Target, a MarR family transcriptional regulator from Pseudomonadota: MPDPQPTLGFVLNDVARFLRRRFEQNARASGLELTRAQWQALAWLSRGEGLQQNQLADQLEVEPITLARLLDRLQAQGLIERRRHPTDRRAWQLFLTPAAHPIVARMHEIGDRTRQEALAGLGDEERAVLLRSLSLMRKNLIAACERPPEAVPSEDRDPENTPLRRRA

Starting binder, an 85-residue minibinder: MSEFKKILKTGLSIVSNQAYYKDDESLKDIIEILEKALKSKKPDPKKVFKDVAELLPDDSPARRFLKGLLEYFKEKYEESNGKED

The two are predicted to dock like this:
């Protein structure tokens, strides 16, 4: 009977869940009193300011109304500001304030502790390979998501054919 | 780990995430400076702060957060440890 093997996707998702849980435990032990949603929003914004609100909703995989409430709380705490998009006046861009500097620094310190706990038992070379492999997987999946799914586009590859216009 | 080394590690984490998602060549130069300082037995904090500041010119709104963060770390280091350099 072959040894059972978890699928890669299940393992990755499970690791991500426990990284978030452990980060929250370490954050509470350090006296930082932000919700999970607030941590995640600040983490995304620290990777690149100027995100539009809809882009952040996509990244956090939350409904727009849920994000709006979160952003109102962060703004009330003085951690973000909204600016009108320079070319689309109906859009808002999101920026971290200087008050967020110590928070983001502390988040990264807590994150480093959490990552070191997760990586226990792995040497430096194993850790480098792991990060490199995951980064390649991310690049491959980003590219794949920009392509149409297989099969139907491949069937009509002859440029001499005049495609018929059809509606499903 | 010394207080400056903790600052270097945190700064490297933040800049590395931005570089990974933005593919910005000047961030790669900053990363190199931080990595060398972190591996050094006797890093020079004043030189590190100066070299990083010179790679963050005043002309870009995208650099505003990193400039603010650099100043935050300079102040934090000076409050803790004027003598560790």

The site spanned the target's helical stretch from His101 to Glu109, the segment from Ala43 to Glu49, strand residues Phe95 and Leu96, and helical Ser135 and Arg138. The binder met it with helix 1, which carried positions 10 to 22, and helix 4, which carried positions 61 to 73. Nothing was measured in the lab: every structure and every outcome came from computational prediction. Each candidate was built from the current lead, the best design up to that point, and compared with it.

The first candidate carried Ser40→Glu, in a binder loop with no steady target contact. Predicted affinity held, and the starting design remained the lead. Glu40 also stayed clear of the target, so the added charge presumably had nothing to act on.

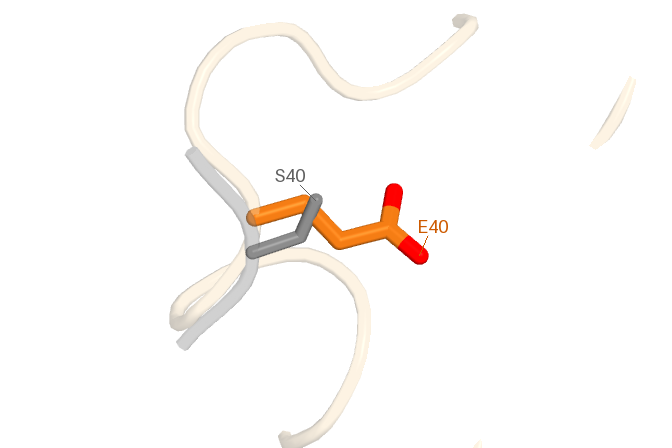
Ser40→Glu, with no target residue near enough to draw; close-ups show the old side chain in gray, the new one in orange and target residues in blue. Each close-up shows one of several predicted models, with close polar atoms joined by dashes; a bond that most other predictions lack is treated as absent in the text.

Lys22→Glu reversed the charge of a residue that grazed target Arg47 and Gly48. Predicted binding was flat against the current lead, and the mutation was not kept. Glu22 found no steady partner despite the nearby arginine, suggesting that charge mattered little here.

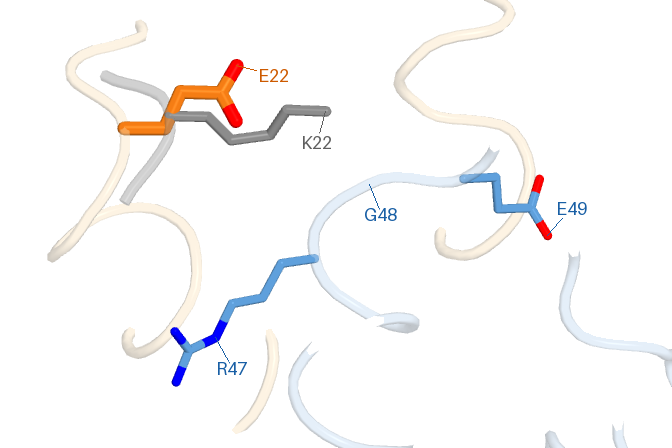
Lys22→Glu beside target Arg47, Gly48 and Glu49.

Tyr72→Lys replaced a ring that lay against target His101 and Pro102. By prediction this was a major setback, and it was dropped. The binder could no longer be placed with confidence. A flexible, charged chain was probably a poor substitute for a flat face resting on histidine and proline rings.

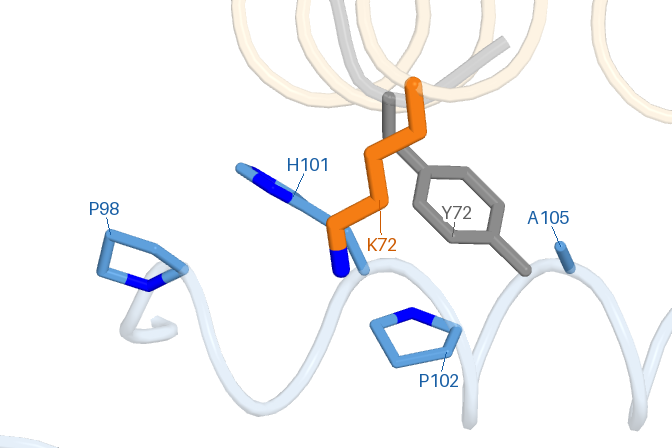
Tyr72→Lys, laid onto the earlier design's pose, with target Pro98, His101, Pro102 and Ala105.

The next candidate paired Leu69→Met with Tyr72→Ala. Both original residues touched target His101, and the tyrosine also covered Pro102. Modeling suggested that the binder lost much of its affinity, so neither was kept. Again no reliable pose emerged. Losing the ring was a plausible cause, though the methionine's share could not be separated.

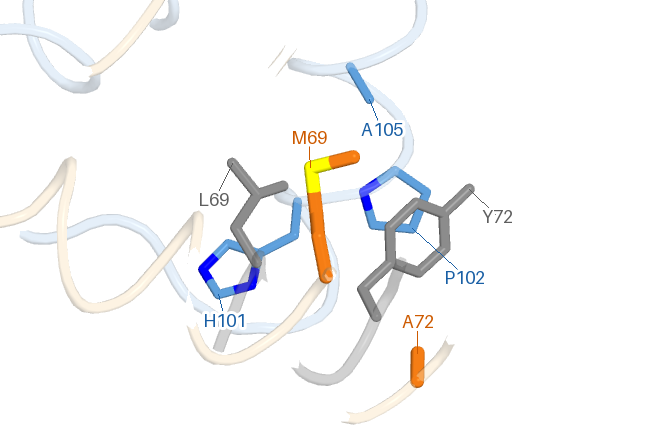
Tyr72→Ala and Leu69→Met near target His101, Pro102 and Ala105.

Lys22→Asn returned to the lysine at the fringe of target Arg47 and Gly48. This form was predicted to grip the target more tightly and became the current lead. Asn22 hydrogen-bonded to the backbone of Arg47, while binder Pro61 gained contact with target Phe95 and binder Phe65 left Glu49. The short amide apparently suited a backbone bond that neither lysine nor glutamate had made.

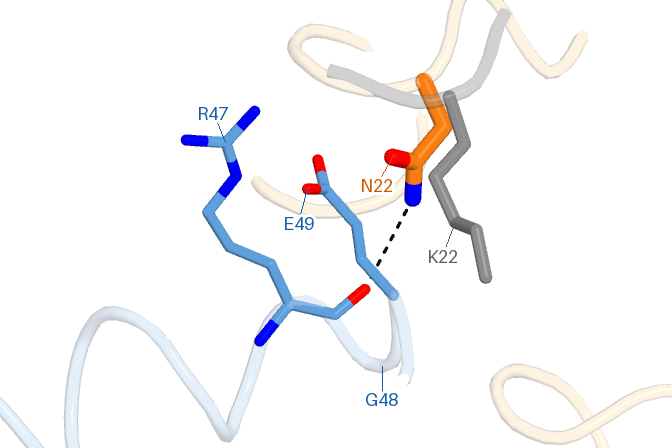
Lys22→Asn beside target Arg47, Gly48 and Glu49.

Asn17→Phe and Phe65→Thr came together. Asn17 only brushed target His108, whereas Phe65 rested on target Ser46, Leu96, His101 and Val104. Swapping in both gave a stronger predicted binder, and both were carried forward. Phe17 lay against Arg47 and His108, and Thr65 hydrogen-bonded to the Ser46 backbone and to Glu49. Binder Tyr21 also gained a backbone hydrogen bond with Arg47. The added ring, the new polar bonds or both could have been responsible.

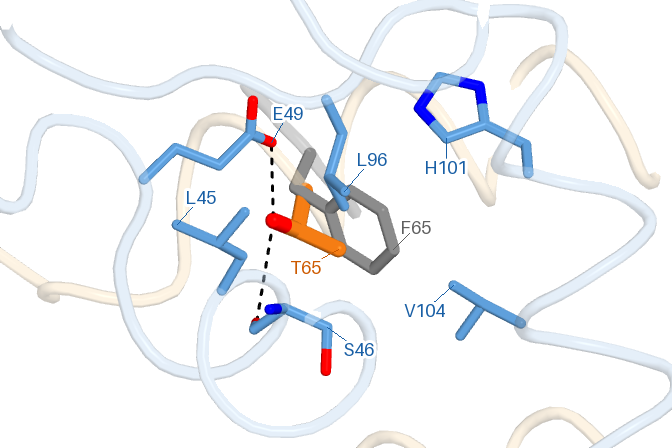
Phe65→Thr among target Ser46, Glu49, Leu96, His101 and Val104.

Ala62→Val and Leu69→Phe enlarged two residues, the first skimming target Arg47 and the second touching target His101. As a result, predicted affinity decreased, and the pair was set aside. Val62 still made only glancing contact, while Phe69 reached both His101 and Val104. Binder Tyr20 lost its hydrogen bond to target Ser135, and binder Arg64 its packing on Glu49 and Phe95. The extra bulk may have shifted the binder, but neither mutation could be singled out.

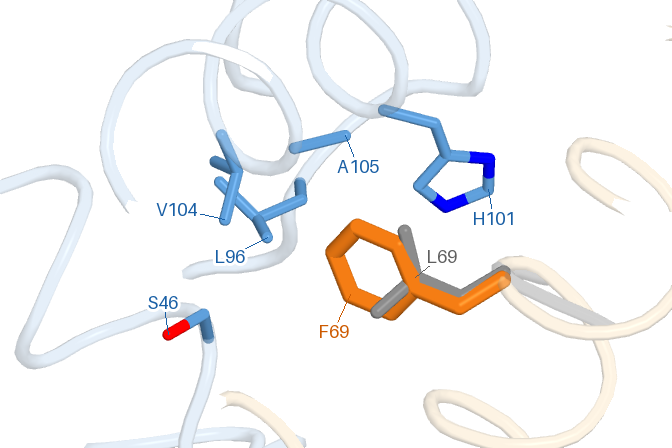
Leu69→Phe with target Ser46, Leu96, His101, Val104 and Ala105.

Ser13→Ala removed a hydroxyl from a residue that sat against target His108 and hydrogen-bonded to it. Predicted binding fell sharply against the current lead, and the serine stayed. Ala13 scarcely reached the histidine, and binder Tyr21 lost its packing on target Arg138. So large a cost for one oxygen atom suggested that this hydrogen bond anchored helix 1.

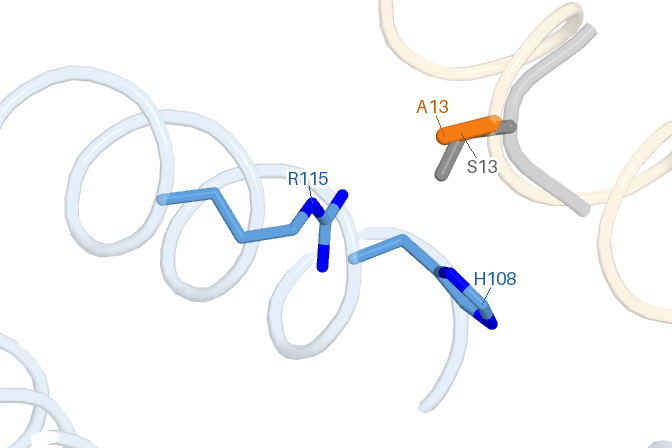
Ser13→Ala with target His108 and Arg115.

Leu69→Tyr and Tyr72→Phe changed two residues on target His101, the second of which also touched Pro102. The pair was a likely setback in the prediction and was not adopted. Tyr69 contacted His101 and Val104, while Phe72 traded His101 for Ala105 and kept Pro102. Binder Tyr20 lost its bond to target Ser135, and binder Arg64 its salt bridge with Glu49. Either the added hydroxyl or the removed one might have unsettled the fit.

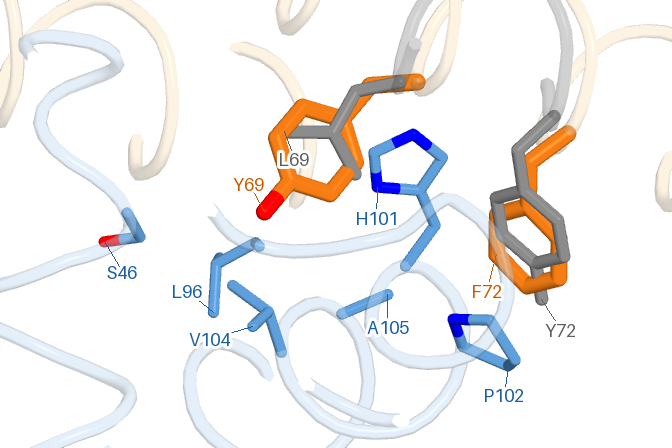
Tyr72→Phe and Leu69→Tyr with target Leu96, His101, Pro102, Val104 and Ala105.

Ser13→Glu with Leu69→Met altered the hydrogen-bond partner of target His108 and a contact with target His101. Modeling indicated a large loss of affinity, and the current lead stood. Glu13 formed a salt bridge with target Arg115 but gave up His108, while Met69 spread over His101, Val104 and Ala105. As with alanine, losing the His108 bond was the likely problem, although the methionine may have contributed.

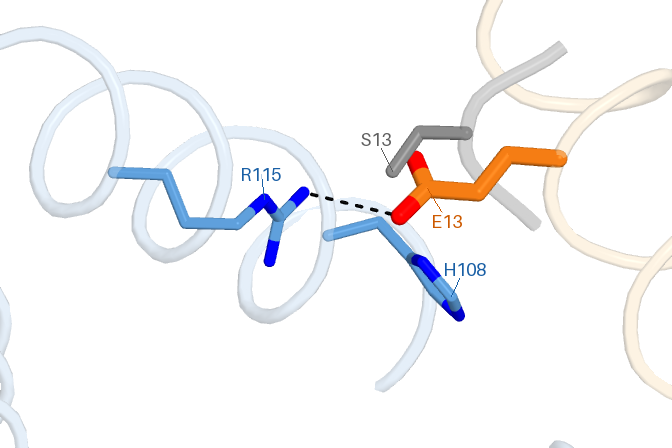
Ser13→Glu with target His108 and Arg115.

Another candidate combined Thr10→Val with Leu69→Phe. Thr10 touched target Ala105 and Glu109 and hydrogen-bonded to the latter; Leu69 touched target His101. This form had a tighter predicted grip and became the current lead. Val10 kept both packing contacts without the hydrogen bond, and Phe69 spanned Leu96, His101 and Val104. Binder Phe17 gained target Trp44 and binder Gln18 bonded to the Arg47 backbone, though binder Arg64 lost its salt bridge with Glu49. Broader nonpolar packing was a plausible explanation. Because Phe69 had fared worse alongside Val62, the accompanying mutation evidently mattered, and the gain could be assigned only to the pair.

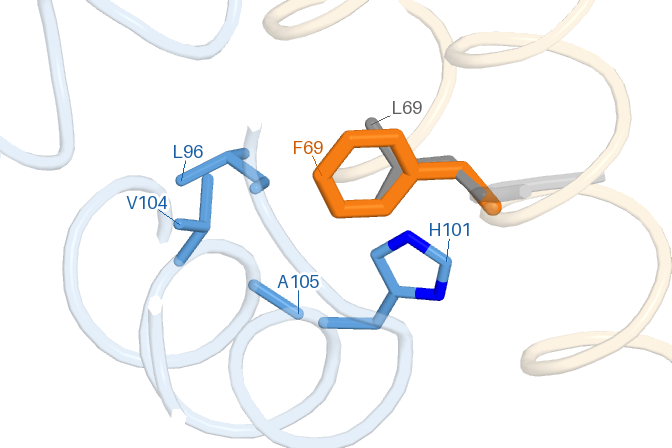
Leu69→Phe with target Leu96, His101, Val104 and Ala105.

Tyr72→Ile put a branched aliphatic chain in place of the ring on target His101 and Pro102. The swap left a much weaker predicted binder and was discarded. Ile72 touched the same two residues, but the backbone of binder Gly68 lost its hydrogen bond to His101. Nonpolar contact alone seemed insufficient, with the ring's shape probably setting how helix 4 sat.

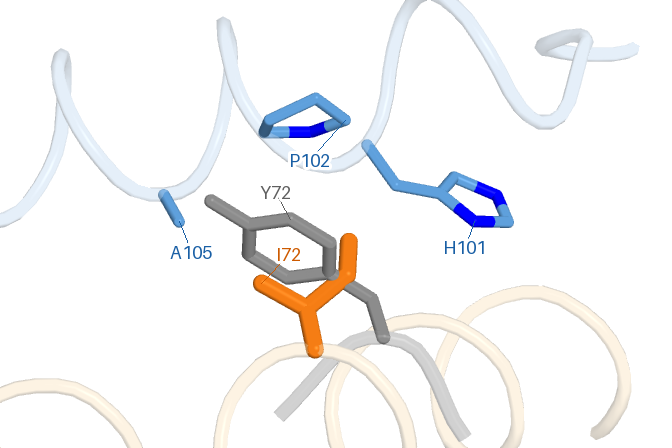
Tyr72→Ile with target His101, Pro102 and Ala105.

Gln18→Thr was tried with Tyr72→Leu. Gln18 lay against target Arg47 and bonded to its backbone, while Tyr72 covered target His101 and Pro102. With these mutations, computed affinity dropped steeply, and neither was retained. The model found no dependable placement for the binder. This matched the other losses of the ring at 72, though threonine may also have been too short to reach Arg47.

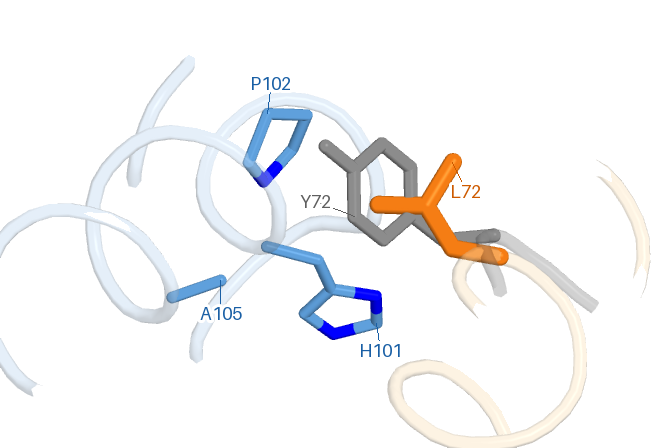
Tyr72→Leu with target His101, Pro102 and Ala105.

Ile14→Met and Pro61→Phe replaced residues resting on target His108 and Phe95, respectively. Predicted binding was far below that of the current lead, which stayed in place. Met14 added Val104 and Ala105, and Phe61 added Glu49, while binder Phe17 lost target Trp44. The mostly enlarged contacts did not explain the result, though exchanging two constrained side chains for more mobile ones may have carried a cost.

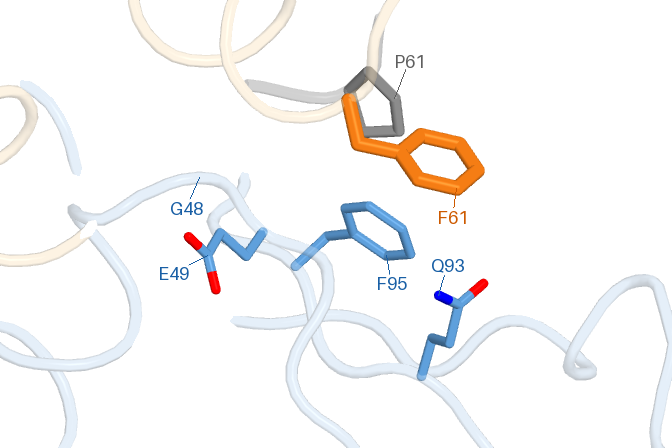
Pro61→Phe with target Gly48, Glu49, Gln93 and Phe95.

Val10→Ile and Gln18→Val changed the contact with target Ala105 and Glu109 and the hydrogen bond to the target's Arg47 backbone. The prediction made this a severe setback, and both were dropped. No trustworthy pose was obtained. A valine side chain cannot form that hydrogen bond, and isoleucine may have crowded position 10, but the two effects were not separable.

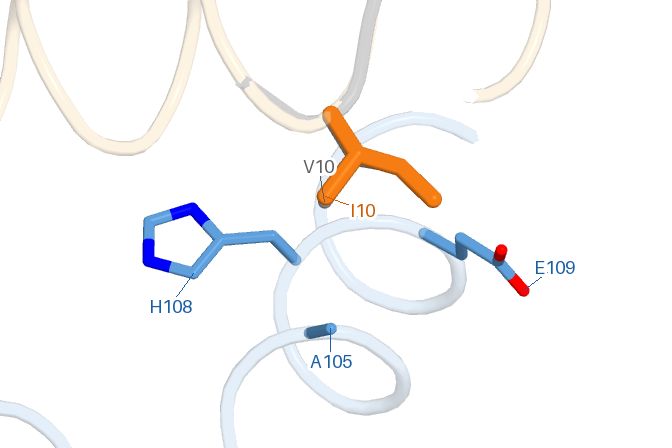
Val10→Ile, laid onto the earlier design's pose, with target Ala105, His108 and Glu109.

Tyr20→Thr shortened a residue that lay on target Ser135 and Arg138 and hydrogen-bonded to the serine. Modeling suggested that the binder lost a great deal of affinity, so the tyrosine was kept. Thr20 made only faint contact with Arg138, and binder Gly68 lost its bond to target His101. Threonine offered a hydroxyl, but apparently lacked the reach and flat surface that this patch needed.

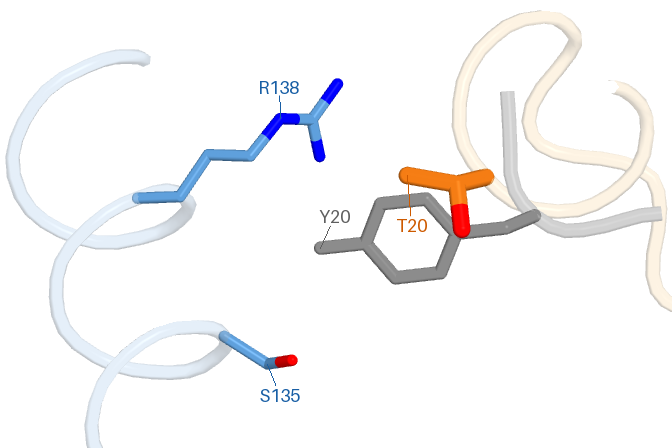
Tyr20→Thr with target Ser135 and Arg138.

Phe69→Ile removed the ring spanning target Leu96, His101 and Val104. This form was predicted to grip far less tightly and was not carried forward. Ile69 held only Val104, and binder Phe17 came away from target Ala43 and Trp44. The lone mutation suggested that, in this design, a side chain long enough to cover the whole patch was important.

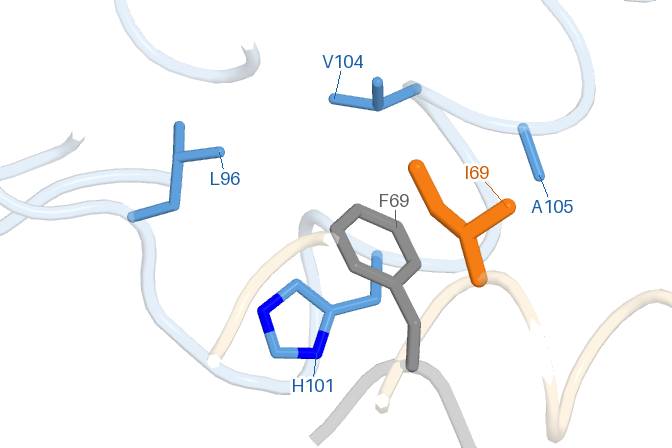
Phe69→Ile with target Leu96, His101, Val104 and Ala105.

Ile14→Met was also paired with Pro61→Lys, again replacing the contacts with target His108 and Phe95. Swapping these in left a far weaker predicted binder, and the current lead was unchanged. Met14 touched Val104 and His108, while Lys61 left Phe95 and made a backbone hydrogen bond with Glu49. Binder Phe17 again lost target Trp44, and binder Ala62 lost its backbone bond with Gly48. Both candidates with Met14 had also removed the proline, so either change could have been responsible.

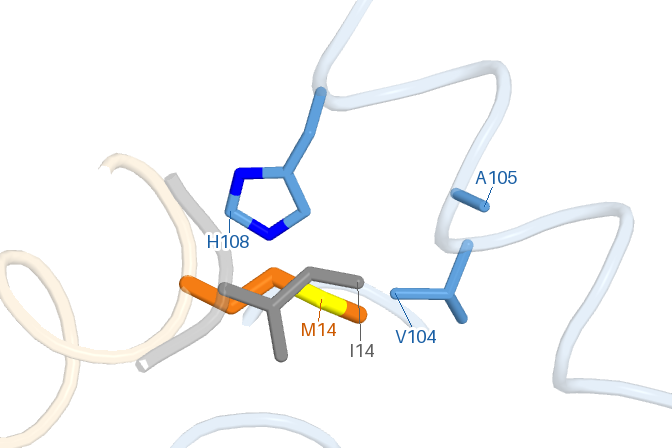
Ile14→Met with target Val104, Ala105 and His108.

The best design overall carried Thr10→Val, Asn17→Phe, Lys22→Asn, Phe65→Thr and Leu69→Phe. Its interface was confidently modeled, and it was predicted to bind far better than the starting design.

Final binder: MSEFKKILKVGLSIVSFQAYYNDDESLKDIIEILEKALKSKKPDPKKVFKDVAELLPDDSPARRTLKGFLEYFKEKYEESNGKED

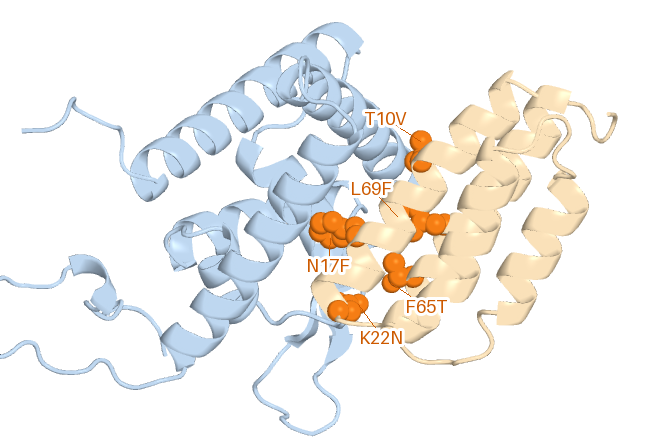
The whole final complex, with the target in pale blue, the binder in pale orange and the side chains that differ from the start as orange spheres.

The predictions favored aromatic residues on helix 4, with Tyr72 over target His101 and Pro102, and Phe69 across target Leu96, His101 and Val104. On helix 1 they favored a small hydroxyl at 13 for target His108, the long ring and hydroxyl of Tyr20 for target Ser135 and Arg138, and the short amide of Asn22 for the target's Arg47 backbone. Each of these positions was supported by a single mutation.

The evidence was less direct for binder Val10 against target Ala105 and Glu109, Phe17 against Ala43, Trp44 and Arg47, and Gln18 at the Arg47 backbone, since these changed only in pairs. The same applied to Ile14, Pro61 and Thr65, the last of which had no steady contact in the final model. Binder Tyr21 and Phe73 also lay in the interface but were never varied.

The predictions argued against nonaromatic residues at 72, isoleucine at 69, shortening Tyr20, giving up the His108 hydrogen bond, and replacing Ile14 and Pro61 together. Glutamate at 22 or 40 brought no predicted gain. Overall, they favored well-fitted rings and short polar side chains at specific partners over added charge or bulk alone.